Tuning a nanobody against an LprI family lysozyme inhibitor

The target, an LprI family protein from Rosenbergiella collisarenosi (possibly just one domain): MSHTDGYLGYLSCTEKVYQHSEHLLSVSLIDYRNKIEALGDRETVKFFNQNQQDWLNYRDSTCRYLSSSAIKGSDAYTHLYQLCILTENYNRIDFLNRPIPIS

The starting nanobody: QVQLQESGGGLVQAGGSLRLSCAASGSISSLKIMGWYRQAPGKQRELVAVIRGEGTTYADSVKGRFTISRDNAKNTVYLQMDSLRPEDTAVYYCNALPDISSLDPYWGQGTQVTVSS

Backbone model:
Amino acid sequence: MSHTDGYLGYLSCTEKVYQHSEHLLSVSLIDYRNKIEALGDRETVKFFNQNQQDWLNYRDSTCRYLSSSAIKGSDAYTHLYQLCILTENYNRIDFLNRPIPIS
Amino acid sequence: QVQLQESGGGLVQAGGSLRLSCAASGSISSLKIMGWYRQAPGKQRELVAVIRGEGTTYADSVKGRFTISRDNAKNTVYLQMDSLRPEDTAVYYCNALPDISSLDPYWGQGTQVTVSS
């Protein structure tokens, strides 16, 4: 995606992939919640809400840690952070696209 | 708290068009994710379209016929429905989620769309 575009092209490509991952995550999340709500079990919704919050905390802390080698506010920091976030987003999207357990 | 109010539903002949609106009001800081779902009698509520920023996603059954759009100044989301078919008959619900850290989505009360052949 950015092999020949130089550093600025590389940053722009990362930003586009990052934004796309945020959109796909949002769609997957709201649809998963709709499916969970359709089960009619408030405890299942409660457990999912906790799971989502814990995952967000994990993602944010992980990506702050992995970006800490760069100066906050720099292009390098933004690049590392976005790469980390988009990677975690796609792992979460995969989780949210799995079938909801039926018992 | 946020209230969502849908409008624009009604009876329309197959092949016709409708435009749904969903206005958000109340204690709004920002609603990043807004969308439309529909529920036909005896069926589960299903995704129609979602918008976040410039990103849009559509159910396969409505691609090319429906268009979601948003007026951020009015906190209003629209669904333009063209080439309507009888199978589009359903109650259409607006929903919103402030962001992915929010625990519970907001839902409107729904607006009926009926497409006659």
């Amino acid at each position: 995606m950015s092999h020949t575009d130089g550093y600025l092209g590389y940053l722009s490509c990362t930003e586009k992939v990052y934004q796309h991952s945020e959109h796909l995550l949002s769609v997957s999340l709201i649809d998963y919640r709709n499916k969970i709500e359709a089960l009619g079990d408030r405890e299942t919704v409660k457990f999912f809400n906790q799971n989502q919050q814990d995952w967000l905390n994990y993602r944010d802390s992980t990506c702050r840690y992995l970006s800490s080698s760069a100066i906050k506010g720099s292009d390098a920091y933004t690049h590392l952070y976005q790469l980390c976030i988009l990677t975690e987003n796609y792992n979460r999207i995969d989780f949210l696209n799995r079938p909801i357990p039926i018992s | 708290q946020v209230q969502l109010q849908e409008s624009g539903g009604g009876l329309v002949q197959a092949g016709g068009s409708l435009r749904l609106s969903c206005a958000a009001s109340g204690s709004i800081s920002s609603l990043k994710i807004m969308g439309w779902y529909r529920q036909a009698p005896g069926k589960q509520r299903e995704l129609v379209a979602v918008i976040r920023g410039e990103g849009t996603t559509y159910a396969d059954s409505v691609k090319g016929r429906f268009t979601i759009s948003r007026d951020n100044a009015k906190n209003t989301v629209y669904l333009q429905m063209d080439s309507l078919r009888p199978e589009d008959t359903a109650v259409y619900y607006c929903n919103a989620l402030p962001d992915i850290s929010s625990l519970d989505p907001y839902w409107g009360q729904g607006t009926q769309v009926t497409v006659s052949s």

The site is helical, built from target residues between K16 and E37 and between N49 and R59. Exposed hydrophobic side chains such as V27, L29, I30 and L56 lie among polar ones such as E22, H23 and R33. The nanobody meets them with its three CDR loops and part of its framework. Numbering runs sequentially along each chain, with no antibody scheme. Every structure and binding outcome here is a prediction, with no measurement behind it.

1. Would V50->F/I100->G be predicted to bind less well than the starting design? Result: Yes, far less well. Originally, V50 in CDR2 rests on the target's V27, and I100 in CDR3 on its S26, L29 and L56. Phenylalanine may crowd the first spot, while glycine leaves no side chain for the second. The mutant has no reliable pose, so neither idea can be checked.

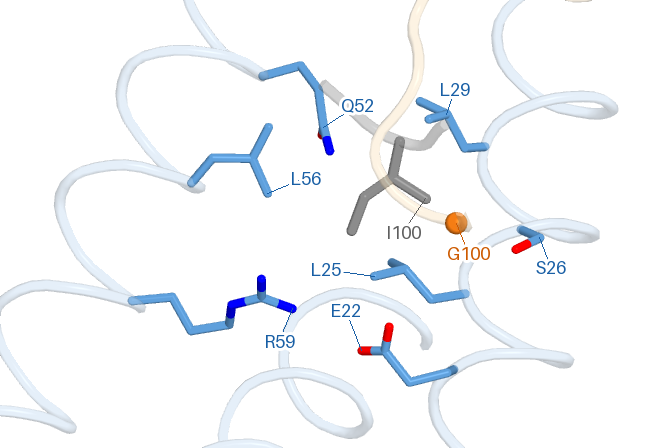
I100->G near target S26, L29 and L56, with the old side chain gray, the new orange and target residues blue. Each close-up shows one of several predicted models, with close polar atoms joined by dashes; the text goes by what most predictions agree on, which may be fewer bonds.

2. Is I100->F/D104->E, both in CDR3, a favourable change for predicted binding? Result: No, strongly unfavourable. D104 forms a salt bridge with the target's R33 and a hydrogen bond with its N49. Glutamate keeps the charge but reaches further, and phenylalanine is bulkier than isoleucine. Either could spoil the fit, but no dependable complex emerges to show which.

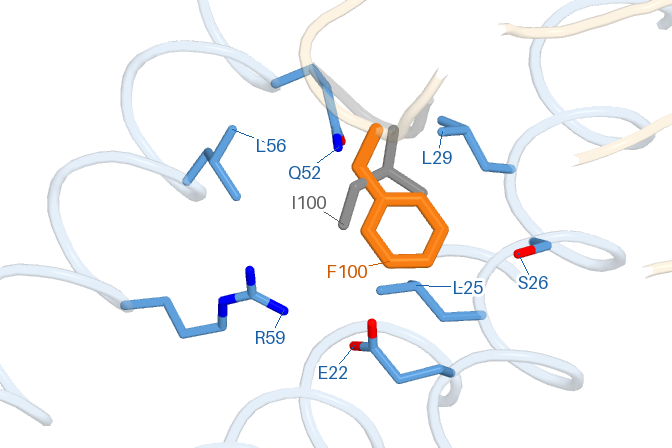
I100->F beside target L25, S26, L29 and L56.

3. Does T56->H/T57->Q, in CDR2, give better predicted affinity? Result: No, much poorer affinity. T56 only grazes the target's H23, whereas T57 hydrogen-bonds to it and lies against V27. Glutamine is polar too, but may be too long to do both jobs. The mutant's placement is uncertain, so this remains a guess.

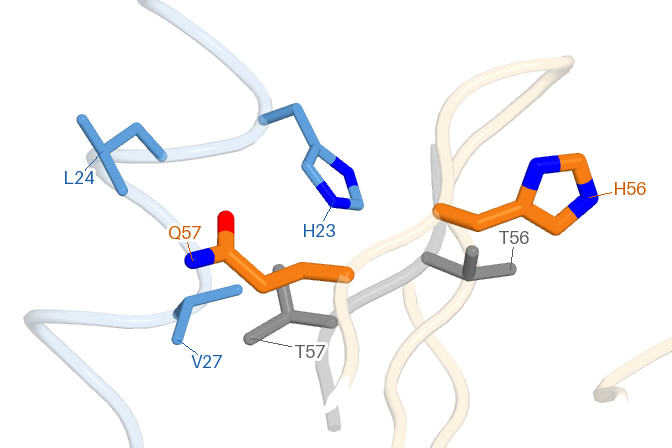
T56->H/T57->Q with target H23, L24 and V27.

4. Would L103->Y/D104->T, in CDR3, be expected to weaken binding? Result: Yes, greatly. L103 leans on the target's N49 and hydrogen-bonds to R33 through the backbone. Tyrosine needs more room, and threonine cannot reproduce the salt bridge of D104. With no trustworthy pose, the blame stays undivided.

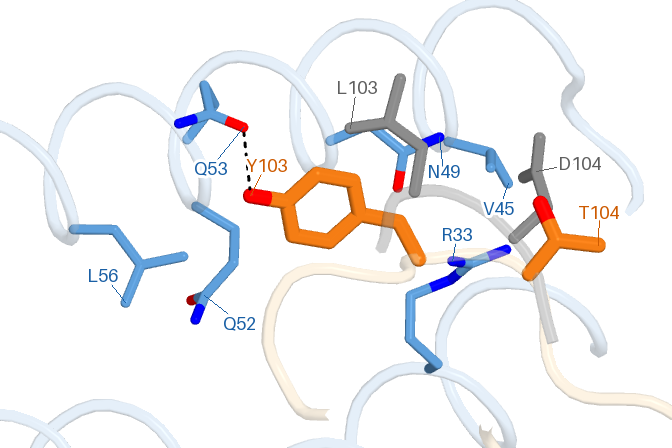
L103->Y/D104->T around target R33, N49 and Q53.

5. Is R52->Q/I100->V predicted to be favourable? Result: No, unfavourable. In CDR2, Q52 trades arginine's salt bridge with target E22 for packing and a backbone hydrogen bond at H23. V100 keeps target S26 and L29, adds L25 and a backbone bond to the target's own Q52, but loses L56. The lost charge pair and shorter hydrophobic reach are both plausible costs.

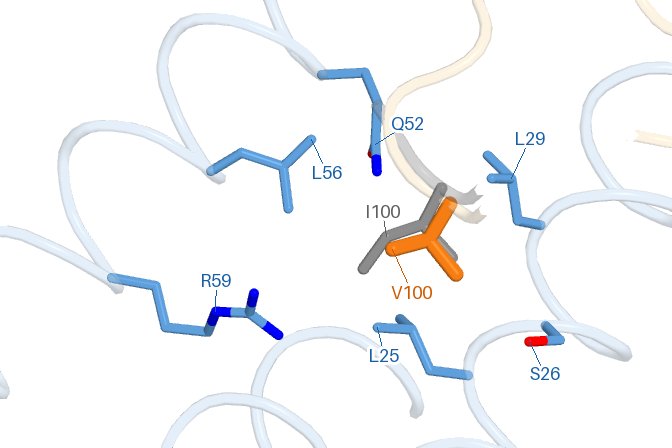
I100->V among target L25, S26, L29, Q52 and L56.

6. Does V50->H/D104->N improve computed affinity? Result: Yes, better affinity. H50 keeps the contact with target V27 and extends to I30. N104 hydrogen-bonds to target R33, giving up the salt bridge and the bond to N49. That bridge is evidently dispensable here, though the gain cannot be assigned to either substitution. This pair becomes the best design so far.

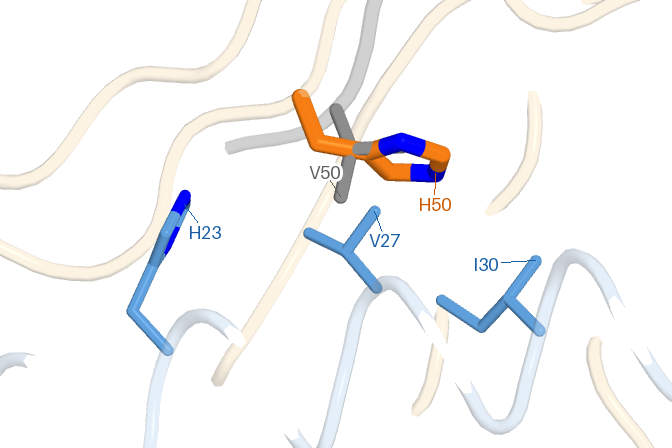
V50->H facing target H23, V27 and I30.

7. Would I33->V/T56->L be modelled as a weaker binder than the best design so far? Result: Yes, much weaker. I33 in CDR1 covers the target's S26 and I30, and valine is a carbon shorter. Leucine puts a greasy side chain where T56 only skims target H23. No convincing pose is found, so contacts cannot explain the drop.

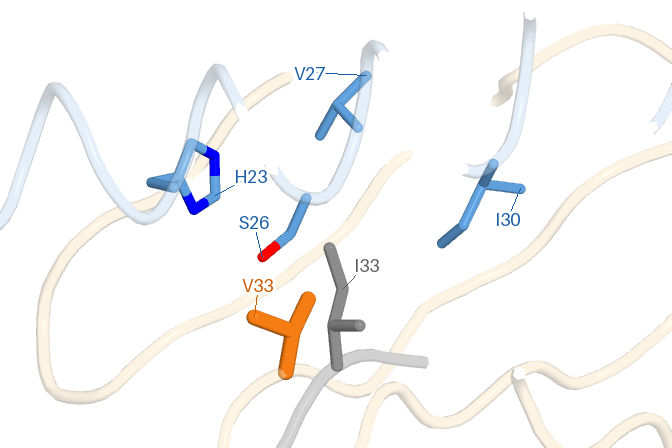
I33->V near target S26, V27 and I30.

8. How about G55->L/L97->K: is it favourable for predicted binding? Result: No, very unfavourable. G55 in CDR2 hardly reaches the target's H23, while L97 in CDR3 sits on its I30. Lysine would bring a charge to that hydrophobic contact, a likely penalty. But the mutant lacks a credible pose, and leucine at 55 may contribute too.

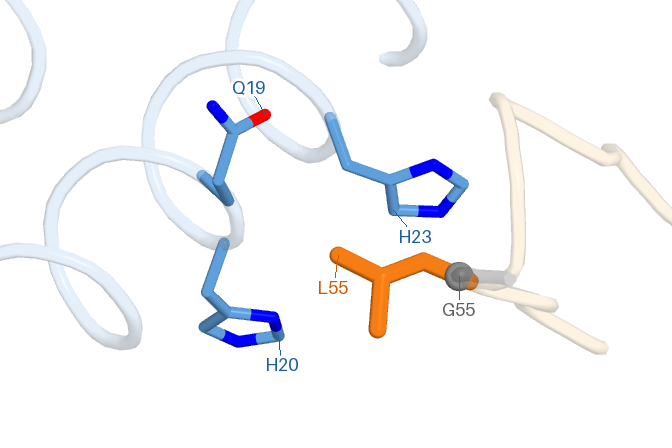
G55->L by target Q19, H20 and H23, with the mutant laid onto the earlier design's pose.

9. Does L97->V/N104->D raise predicted affinity? Result: No, it lowers it sharply. Valine may fall short of target I30, which L97 touches. Aspartate restores the original charge where N104 bonds to target R33, but also undoes part of the earlier successful pair. The binding mode is unresolved, leaving both under suspicion.

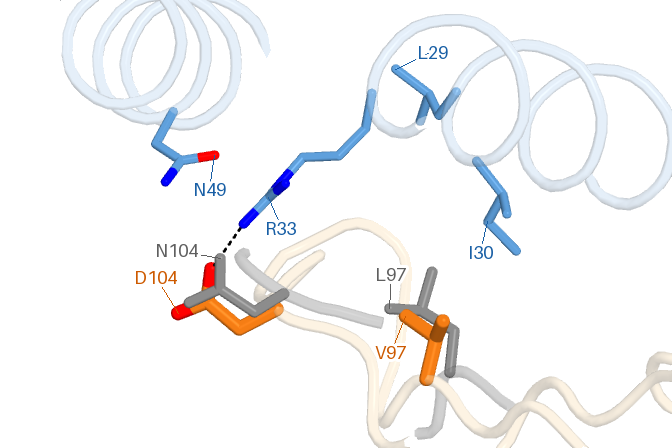
L97->V/N104->D with target L29, I30, R33 and N49.

10. Would P105->L, in CDR3, be expected to bind less well? Result: No, it is predicted to bind better. Proline touches the target's I30, and leucine keeps that contact while also lying against R33. The extra nonpolar coverage probably helps, as might freeing the backbone from proline's ring. Meanwhile N104 loses its bond to R33, and H50 shifts from target I30 to S26, where it hydrogen-bonds. L105 is carried forward.

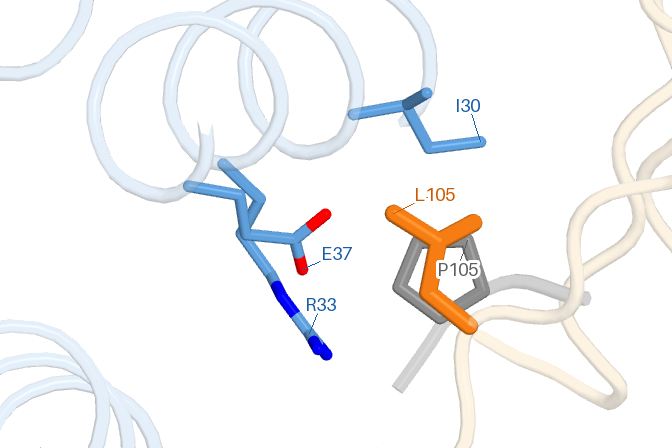
P105->L next to target I30, R33 and E37.

11. Is H50->V/G55->F a favourable change in the predictions? Result: Yes, favourable. Back to valine, position 50 gives up target S26 and touches only V27. F55 spreads over the target's Q19, H20 and H23, where glycine offered almost nothing. An aromatic ring suits histidine neighbours, making it the likelier source of the gain. The binder's I100 and S101 also gain backbone hydrogen bonds to target Q52 and Q53, respectively. Both substitutions join the best design so far.

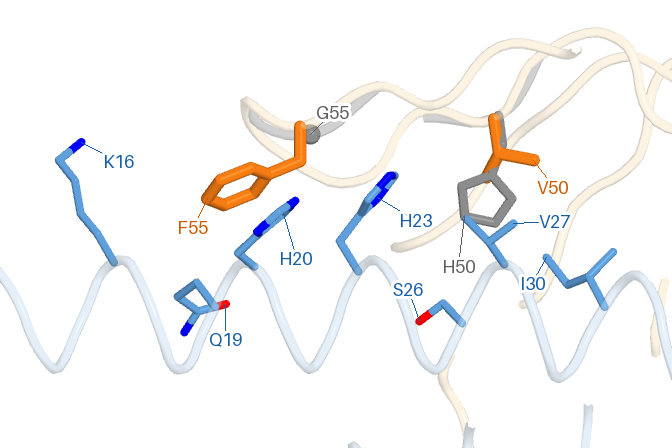
H50->V/G55->F along target Q19, H20, H23, S26 and V27.

12. Does T57->I give better modelled affinity? Result: No, far poorer affinity. Isoleucine nestles against the target's H23, L24 and V27, but has no hydroxyl to hydrogen-bond with H23. The binder's I100 also loses its backbone bond to target Q52. As a lone substitution, this suggests that added hydrophobic contact cannot replace threonine's small, polar fit.

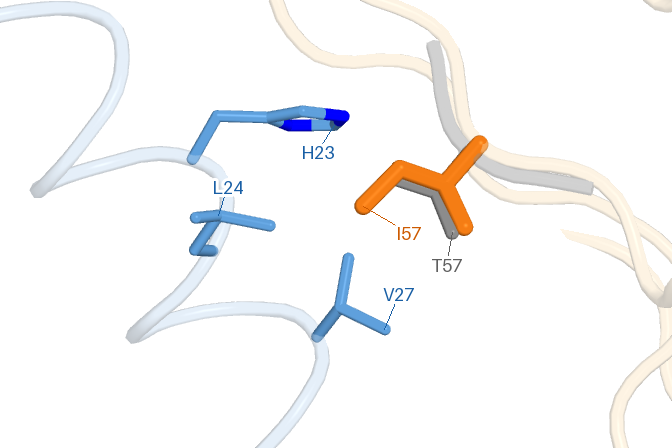
T57->I against target H23, L24 and V27.

13. Would S101->A, in CDR3, reduce predicted binding? Result: No, it is expected to bind about as well. The backbone hydrogen bond to target Q53 disappears, and alanine merely brushes Q53 and L56. Neither that bond nor the serine hydroxyl seems to count for much. With no gain, S101 stays.

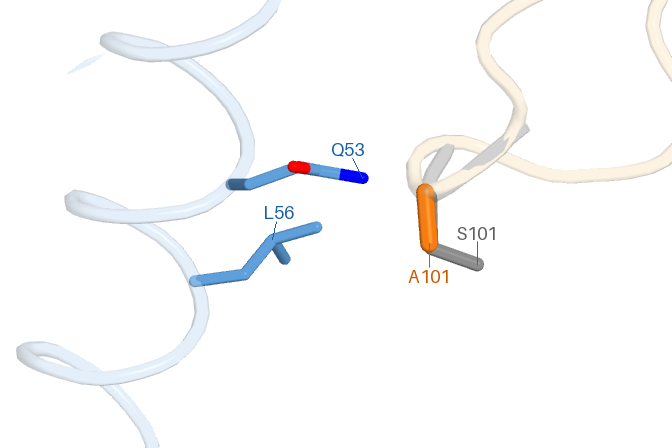
S101->A near target Q53 and L56.

14. Is L97->F/I100->M computed to be favourable? Result: No, unfavourable. F97 keeps target I30 and adds L29. M100 holds target L25 and L29, but loses S26, L56 and the backbone bond to Q52. Flexible methionine may fill this patch less well than branched isoleucine, although the phenylalanine could share responsibility.

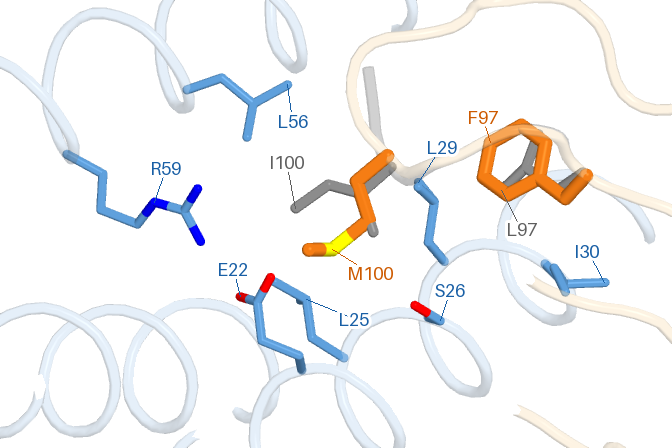
L97->F/I100->M over target L25, S26, L29, I30 and L56.

15. Does T57->Y/S101->Y improve predicted affinity? Result: No, it is much poorer. Y101 keeps the backbone bond to target Q53, reaches L56 and hydrogen-bonds to R59. Y57 still meets target V27 but loses the bond to H23. Elsewhere, the binder's R52 switches a hydrogen bond from target Q19 to H23, and framework R45 loses a backbone bond to target N34. Given T57->I, losing threonine is the leading suspect.

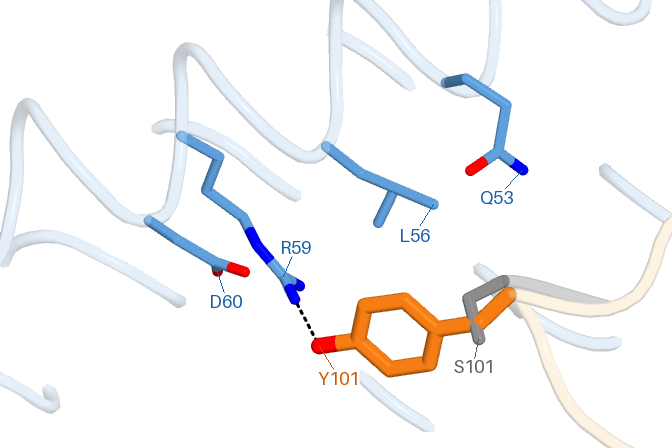
S101->Y with target Q53, L56, R59 and D60.

16. Would I33->V/S102->G be predicted to bind less well? Result: No, about as well. V33 keeps target S26 but loses I30. In CDR3, G102 makes a backbone hydrogen bond to target R33, which serine scarcely met. The binder's R52 loses its salt bridge to target E22 but bonds to the Q19 backbone, and I100 slips off target S26 and L29. Gains and losses may cancel, and neither substitution is kept.

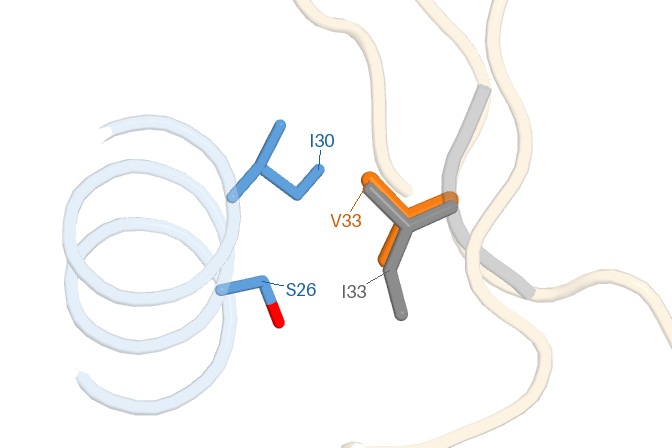
I33->V beside target S26 and I30.

17. Is L31->I/F55->G favourable for modelled binding? Result: No, strongly unfavourable. Position 31 in CDR1 makes no lasting target contact with either side chain. Glycine at 55 abandons the target's Q19 and H20 and only skims H23, while the binder's I33 and Y37 lose target I30. Removing the ring is the probable cause, though an indirect effect of I31 is possible.

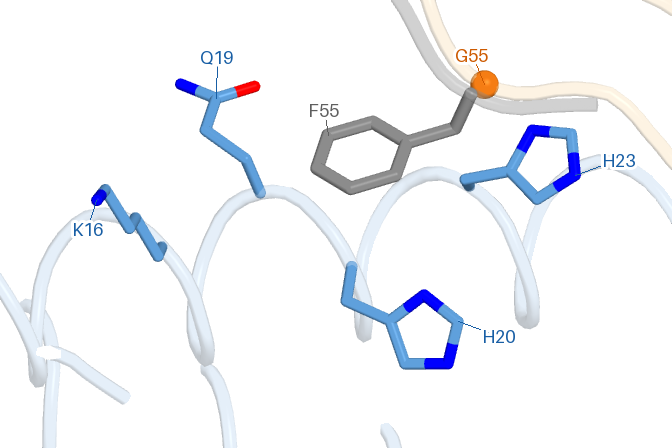
F55->G by target K16, Q19, H20 and H23.

The overall best is mutant 11, which differs from the start by G55->F/D104->N/P105->L. It has a confidently modelled interface and is predicted to bind far better than the starting design.

Its sequence: QVQLQESGGGLVQAGGSLRLSCAASGSISSLKIMGWYRQAPGKQRELVAVIRGEFTTYADSVKGRFTISRDNAKNTVYLQMDSLRPEDTAVYYCNALPDISSLNLYWGQGTQVTVSS

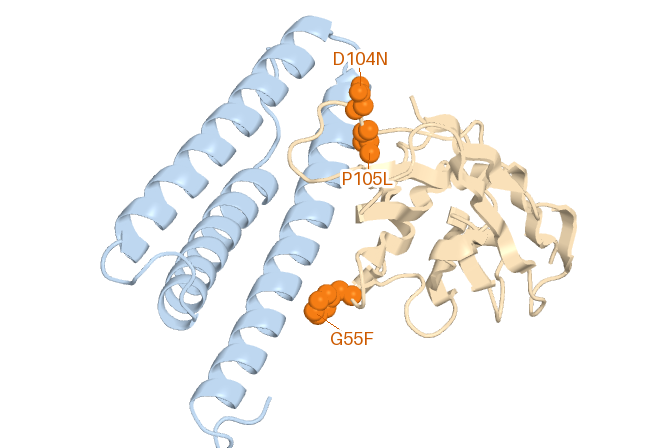
The whole final complex, with the target pale blue, the binder pale orange and side chains that differ from the start as orange spheres.

So what does this target want? The predictions favour nonpolar cover along its exposed helix. The binder's I33, Y37, L97 and L105 gather around target I30, V50 meets V27, and I100 spans L25, S26, L29 and L56. Leucine at 105 is the one gain demonstrated alone. An aromatic at 55, lying across target Q19, H20 and H23, is well supported, though always tested with another substitution.

Polar contacts frame this core. The predictions favour a small threonine at 57, bonded to target H23, and the best design keeps R52 against target E22. Framework Y37 and R45 bond to target D31 and N34, and the L103 backbone to R33, though these contacts were not tested individually. Position 104 works as a neutral asparagine without steady target contact, and 101 tolerates serine or alanine.

On this evidence, avoid larger residues at 57 and glycine at 55. Be wary of replacing I100 or L97 too: every mutant that did so is predicted to bind less well, although each carried a second substitution.